# A helical minibinder against a Carnobacterium DUF1697 protein

The binder covered a surface of strands, loops and helices on a DUF1697 domain-containing protein from Carnobacterium, where nonpolar patches lay among lysines, arginines and amide side chains. The first helix of the 63-residue minibinder supplied most of the contacts.

Target sequence: MESYVVLLRGINVGKNHLLAMSDLKKLLESLNFTQVTTYIRSGNVVMVGKKMDTVALAQEIQLKLSQLAGFLIPIVIYTGSEFKEIVEKNLSIASRLRDDQQLILAYQQEEIVDIEALTLSNDVESGWIVKKAVCMQITGPQLESKLLKDYQKLFKQNDWTLRNWNTSLKLVELIKALDTR

Starting binder sequence: EDDDELFAIFIIDLMREEFAQRRAENGDDEDDDADDEDDEAILEAMKNMDPKLLIYVAKILEQ

Folding the sequences together gives this model.
């Protein structure tokens, strides 16, 4: 058995793109996933299922979920082990953050060929790559981040989903509690 | 223009996570009414931001 993390983008925003977490869980259970646990209404899921290719799995789940919801919901699916590895590589940096700094992680389903060209830093903010994820240390409010704004061109080229550090840590905690035997 | 809309979606998602995490840490429920309060807070924070981005955020939240 394998653990998985599923990240949804753009749900429960405004009045028309609503998805109940109970409906999300019910769909995943109907696809033979177990220990399905959601976290926050932005659509973060951990679950256990058969070992499968995550690209193929994401395509299948995205199709069925979008049909259920009535609008397109981009998703990203990682194995629990890959997600944990990505997040844990940032623990040392996270421990050194100032009070006005935070980490944002951008997750993609498939690696873009030119992602290594994105090593941007300035005196205030920096970005780096861990496997297929882009990690960003920003300073000040998210709305005012030049780094996030500069990276939006990259994020247009693929179905990226962004999460803050606390969400990413919580998902690792939930993955570690799963029974994959 | 489409770039600004996508960026608005990312910002809304990130801000909602921050608000939801504050509620979760205090033992409060995450429900649909909380989203309406968060949407108002997002719009208020954005009033003095880039007018194009604010238009996209308001459009997304009205959908």
């Amino acid at each position: 058995m394998e653990s998985y993390v599923v990240l949804l983008r753009g749900i429960n925003v405004g009045k028309n793109h609503l998805l109940a977490m109970s409906d999300l869980k019910k769909l995943l259970e109907s696809l033979n996933f177990t220990q399905v646990t959601t976290y926050i209404r932005s659509g973060n899921v951990v679950m256990v299922g058969k070992k499968m290719d995550t690209v193929a799995l994401a395509q299948e789940i995205q199709l069925k979920l979008s049909q259920l919801a009535g609008f397109l919901i981009p998703i990203v699916i990682y194995t629990g082990s890959e997600f944990k590895e990505i997040v844990e590589k940032n623990l040392s940096i996270a421990s050194r953050l100032r009070d006005d700094q935070q980490l944002i992680l951008a997750y993609q389903q498939e690696e873009i060929v030119d992602i290594e060209a994105l090593t941007l830093s300035n005196d205030v903010e920096s970005g780096w790559i861990v496997k297929k994820a882009v990690c960003m240390q920003i300073t000040g409010p998210q709305l005012e981040s030049k780094l996030l704004k500069d990276y939006q061109k990259l994020f247009k080229q693929n179905d990226w989903t962004l999460r803050n550090w606390n969400t990413s840590l919580k998902l690792v905690e939930l993955i570690k509690a799963l029974d994959t035997r | 223009e489409d770039d600004d809309e996508l960026f608005a979606i990312f910002i809304i998602d990130l801000m909602r996570e921050e608000f939801a995490q504050r509620r979760a840490e205090n033992g409060d429920d995450e429900d649909d009414d909380a989203d309406d309060e968060d949407d108002e807070a997002i719009l208020e924070a954005m009033k003095n931001m880039d007018p194009k981005l604010l238009i996209y955020v308001a459009k997304i939240l009205e959908q």

All structures and all verdicts on binding came from computation, not measurement. Each design added paired mutations to the incumbent, the best binder so far, and was compared with it; neither mutation was tested alone.

## 1. E17Q+A45L

E17Q+A45L was predicted to bind better than the starting binder and became the incumbent. In the first helix, Glu17 had formed a salt bridge with target Arg163. Neutral Gln17 gave that up, kept the hydrogen bonds to target Thr167 and the Asn164 backbone, and added one to the Leu162 backbone, along with packing against Ile40. An amide can donate as well as accept hydrogen bonds, which may suit this exposed backbone. Position 45, in the second helix, had no lasting target contact before or after.

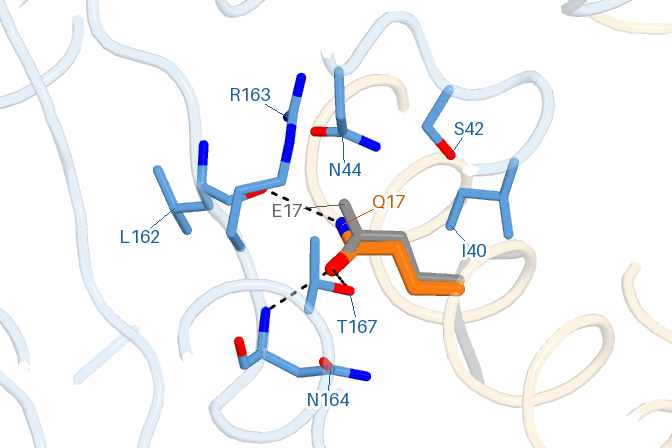
E17Q, with the old side chain gray, the new one orange and target residues blue, including Ile40, Leu162, Arg163, Asn164 and Thr167. Here and below, any dashes link polar atoms that lie close in one sampled model; the discussion ignores those that don't recur across predictions.

## 2. L14H+Q63E

L14H+Q63E was predicted to bind far worse and was discarded. Leu14, in the first helix, had nestled among target Ile104, Gln142, Leu162, Arg163 and Asn164, while the terminal Gln63 had touched target Lys15 and Asn16. The new complex could not be modelled reliably. A polar ring plausibly fitted the leucine's site poorly, although the added terminal charge may have contributed.

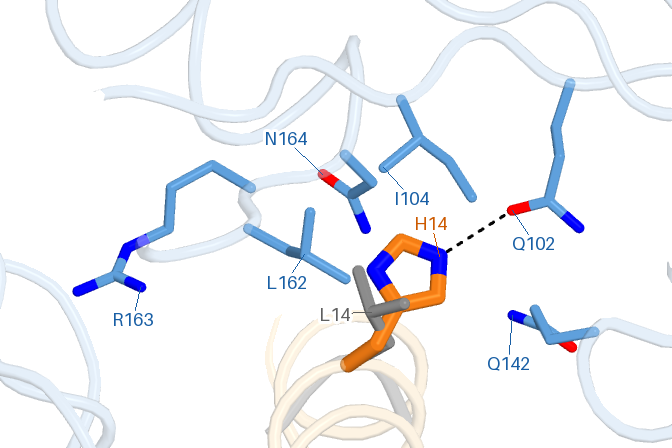
L14H amid target Ile104, Gln142, Leu162, Arg163 and Asn164.

## 3. D3E+E18D

D3E+E18D was predicted to bind better, and both first-helix mutations were kept. Asp3 had formed a salt bridge with target Lys156; the longer Glu3 lay against Gln152 and Lys153 instead. Shortening Glu18 to aspartate preserved its hydrogen bond to target Gln142 and added one to Asn164. Since both charges were conserved, side-chain reach probably made the difference.

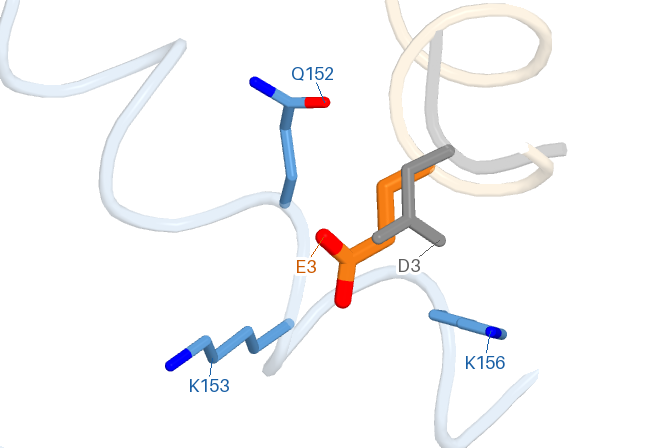
D3E near target Gln152, Lys153 and Lys156.

## 4. E3W+Q63R

E3W+Q63R was predicted to bind about as well as the incumbent, which stayed. Trp3 spread over target Lys149, Gln152, Phe155 and Lys156, covering more than glutamate had, but binder Phe7 lost touch with Gln152. Arg63 dropped the backbone hydrogen bonds that glutamine had made to target Lys15 and Asn16. Gains and losses may have cancelled, or both ends of the binder may have mattered little.

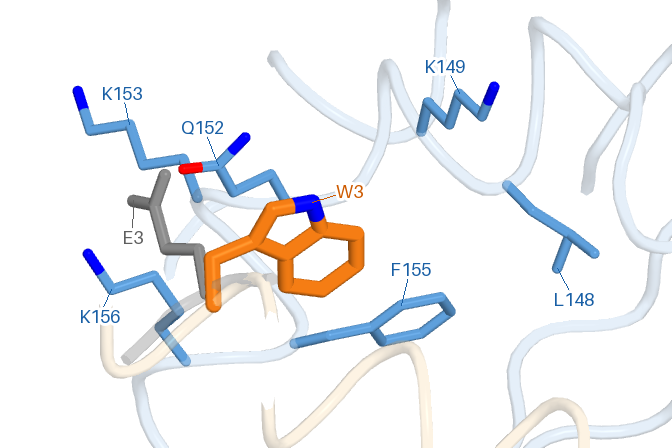
E3W beside target Lys149, Gln152, Phe155 and Lys156.

## 5. D2F+E30Y

D2F+E30Y was predicted to bind worse and was set aside. Phe2 rested on target Lys156, where aspartate had made a salt bridge. In a binder loop, Tyr30 kept glutamate's packing against target Arg41 and added a hydrogen bond. Removing negative charge near these basic residues may have cost more than the rings supplied.

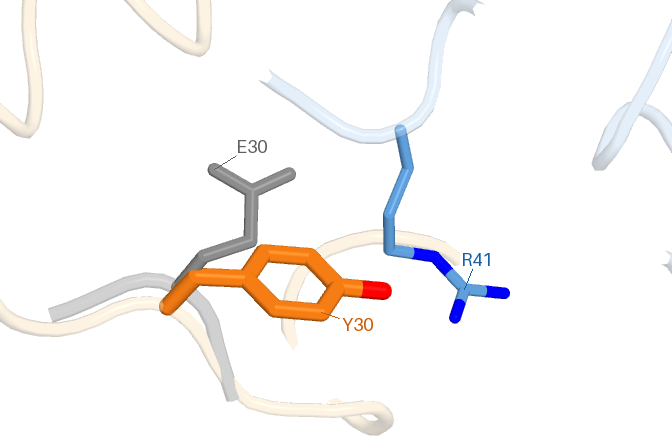
E30Y next to target Arg41.

## 6. Q21S+L61S

Q21S+L61S was predicted to bind worse, leaving the incumbent in place. Gln21, in the first helix, had hydrogen-bonded to target Tyr39, Asn164 and Thr167; serine, apparently too short for that network, only leaned on Asn166. In the third helix, Leu61 had grazed target Gly14 and Lys15, whereas Ser61 bonded through its backbone to Asn16. New salt bridges, from binder Asp13 to target Arg163 and binder Asp39 to target Arg41, evidently did not compensate.

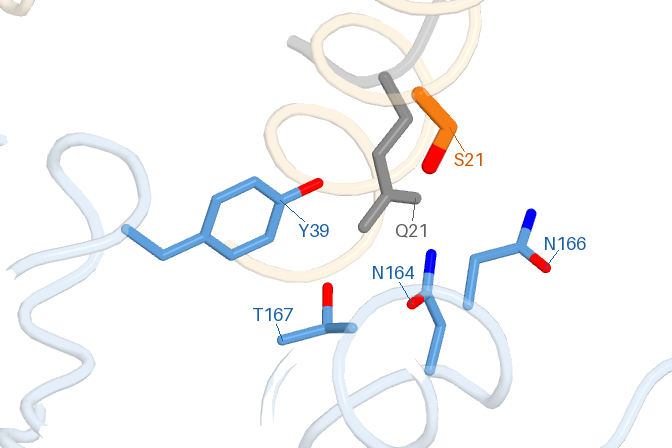
Q21S with target Tyr39, Asn164, Asn166 and Thr167.

## 7. D18N+D35A

D18N+D35A was predicted to bind worse and was not retained. Asn18 reproduced aspartate's hydrogen bonds to target Gln142 and Asn164. In the second helix, Ala35 lost both the salt bridge and the packing that Asp35 had made with target Arg41. That loss was the more visible explanation, though both mutations removed a negative charge.

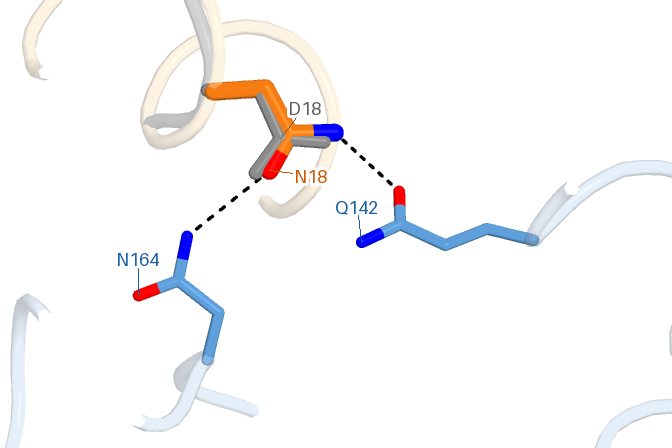
D18N beside target Gln142 and Asn164.

## 8. D31T+M46V

D31T+M46V was predicted to bind better and took over as the incumbent. Loop position 31 had no persistent target contact as either residue. In the second helix, Val46 packed against target Leu143 just as methionine had, while binder Glu30 lost its contact with target Arg41. The contacts did not explain the gain.

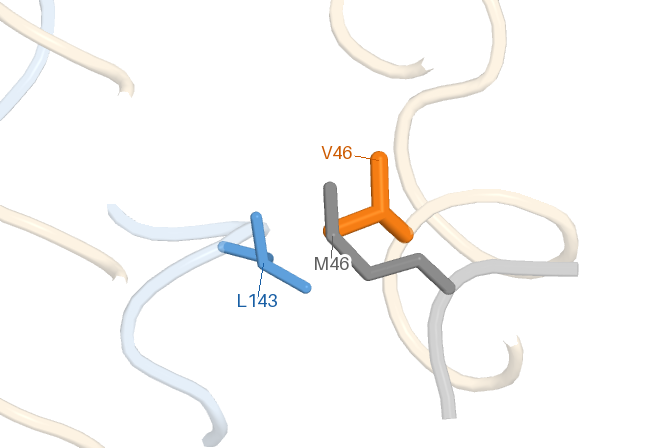
M46V against target Leu143.

## 9. L6E+D18I

L6E+D18I was predicted to bind far worse and was dropped. Leu6, in the first helix, had packed against target Phe155 and Lys156; Glu6 merely brushed the lysine. Ile18 could not make aspartate's hydrogen bonds and hardly met target Gln142 and Asn164. Binder Phe10 also lost contact with target Trp160. The pair put charge at a nonpolar contact and hydrocarbon at a polar one, and either mismatch could have been costly.

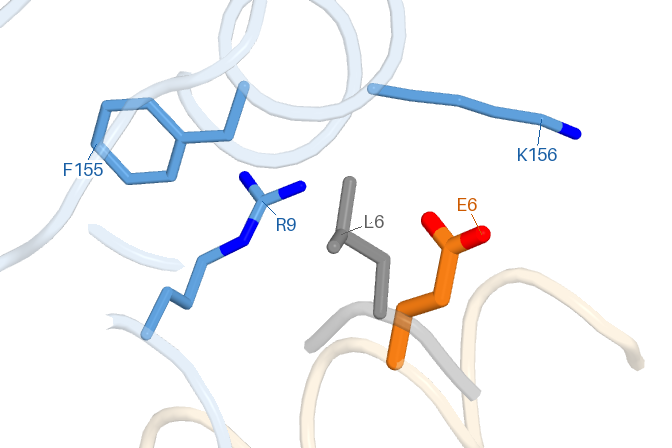
L6E near target Arg9, Phe155 and Lys156.

## 10. L14W+Q21Y

L14W+Q21Y was predicted to bind far worse, so the incumbent stood. No dependable binding pose emerged. Large rings had replaced both the leucine seated against target Ile104 and Leu162 and the glutamine bonded to target Tyr39, Asn164 and Thr167. Crowding was a plausible cause and, together with design 2, suggested that position 14 tolerated rings poorly.

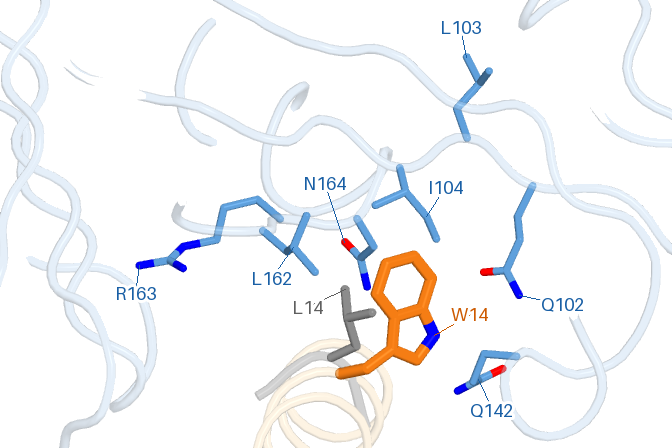
L14W among target Ile104, Gln142, Leu162, Arg163 and Asn164.

## 11. D50E+I60V

D50E+I60V left predicted binding essentially unchanged and was not adopted. In a binder loop, Glu50 maintained aspartate's salt bridge with target Lys149. In the third helix, Val60 skimmed target Val13 and Gly14 as lightly as isoleucine had. Both conservative mutations preserved the local chemistry.

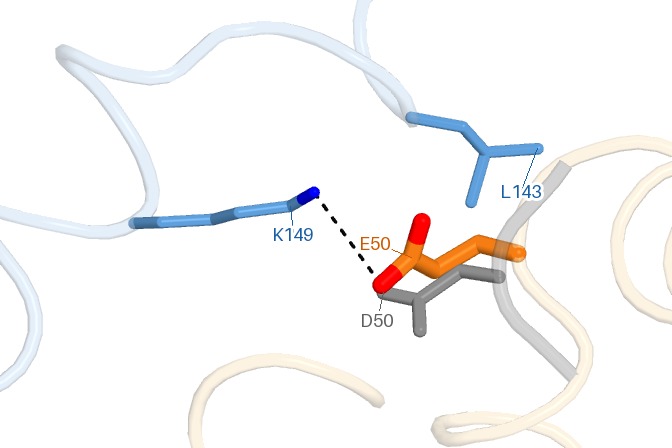
D50E with target Leu143 and Lys149.

## 12. E3L+Q17W

E3L+Q17W was predicted to bind far worse and was abandoned. The model could not place the binder with confidence. Glu3 had only rested on target Gln152, and its position had accepted tryptophan in design 4. Suspicion therefore fell on Trp17, whose bulky ring was unlikely to reproduce glutamine's hydrogen bonds to target Thr167 and the backbone of Leu162 and Asn164.

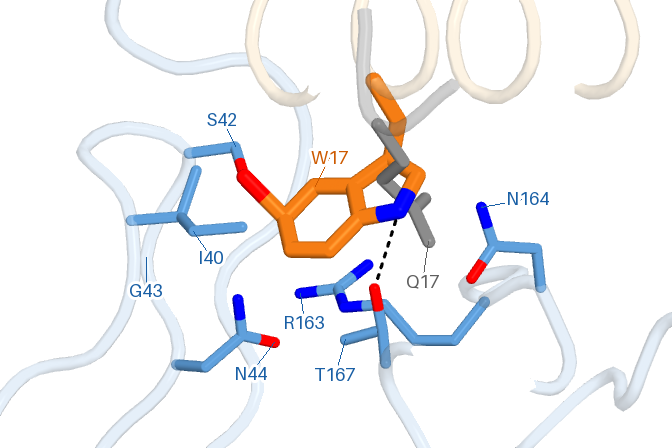
Q17W amid target Ile40, Ser42, Arg163, Asn164 and Thr167.

## 13. L6Y+D13Y

L6Y+D13Y was predicted to bind far worse, and neither mutation was kept. Tyr6 retained leucine's packing on target Phe155 and Lys156 and added a hydrogen bond to the Phe155 backbone. Further along the helix, Tyr13 exchanged aspartate's bond to the target Gly10 backbone for bonds to the backbone of Leu8 and Ser42, and packed against Val13, Ser42 and Arg163. However, binder Phe10 lost target Trp160, and binder Leu14 lost target Arg163 and Asn164. The tyrosines may have made their contacts by unseating their neighbors.

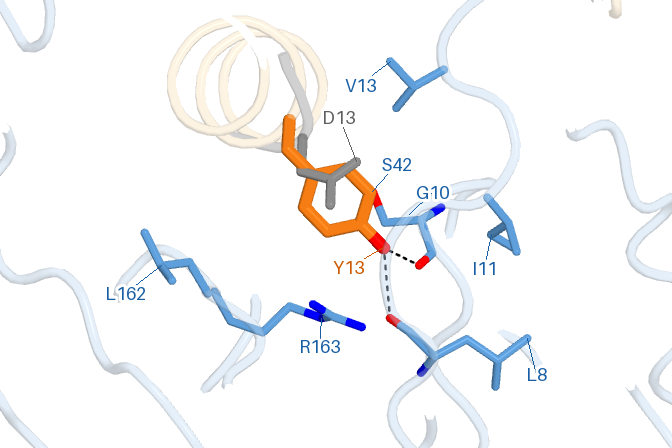
D13Y near target Leu8, Gly10, Val13, Ser42 and Arg163.

## 14. F7E+M15Y

F7E+M15Y was predicted to bind worse and did not displace the incumbent. In the first helix, Phe7 had covered target Leu148, Lys149 and Gln152. Glu7 formed a salt bridge with Lys149 but let go of Leu148. Tyr15 kept methionine's contact with target Leu143 and also reached Gln142. An exposed ion pair was probably a poor substitute for aromatic packing.

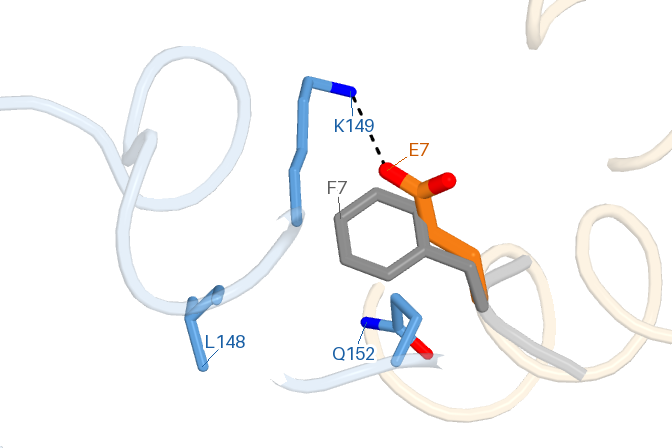
F7E beside target Leu148, Lys149 and Gln152.

## 15. I11M+L61M

I11M+L61M was predicted to bind better and became the incumbent. In the first helix, Met11 kept isoleucine's contacts with target Gln142 and Leu143 and extended to Leu148. Met61, like leucine, only grazed target Val13, Gly14 and Lys15. The longer, flexible side chain at position 11 offered the likelier explanation, although binder Glu3 also gained hydrogen bonds with target Gln152 and Lys153.

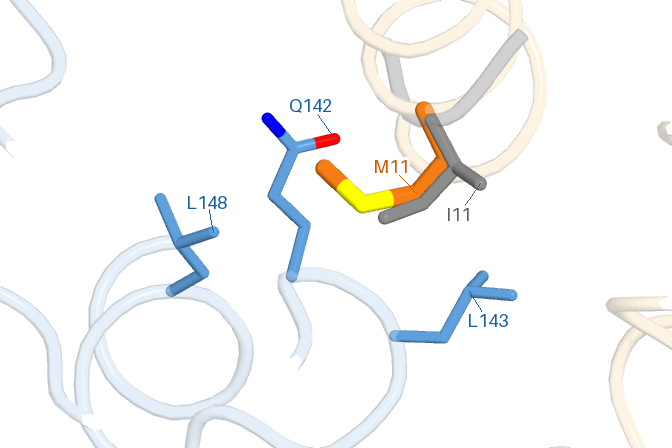
I11M against target Gln142, Leu143 and Leu148.

## The resulting binder

Design 15 was the best overall, carrying D3E+I11M+E17Q+E18D+D31T+A45L+M46V+L61M. It was predicted to bind far better than the starting binder, with a confidently modelled interface.

Final binder sequence: EDEDELFAIFMIDLMRQDFAQRRAENGDDETDDADDEDDEAILELVKNMDPKLLIYVAKIMEQ

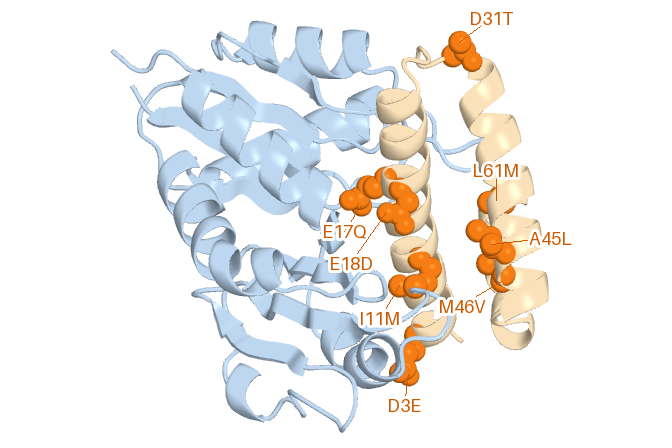
The final complex, with the target pale blue, the binder pale orange and side chains that differ from the start as orange spheres.

## What the predictions favored

The predictions favored a first helix with a nonpolar face: leucine at 6, phenylalanine at 7, methionine at 11 reaching target Leu143 and Leu148, and leucine at 14 against target Ile104 and Leu162. Binder Phe10, never mutated, lay against target Phe155 and Trp160, while binder Met15, Val46 and Met49 gathered around target Leu143.

Beside that face, they favored fitted hydrogen-bonding groups: binder Asp13 at the target Gly10 backbone, and binder Gln17, Asp18 and Gln21 around target Asn164. Acids at binder positions 35 and 50 complemented target Arg41 and Lys149.

Within the limits of paired mutations, the predictions argued against rings at binder positions 13, 14, 17 and 21, charges at 6 and 7, shortening Gln21, a nonpolar residue at 18, and removing the acids at 2 and 35. Extra contacts seemed to be worth little when they disturbed the central packing.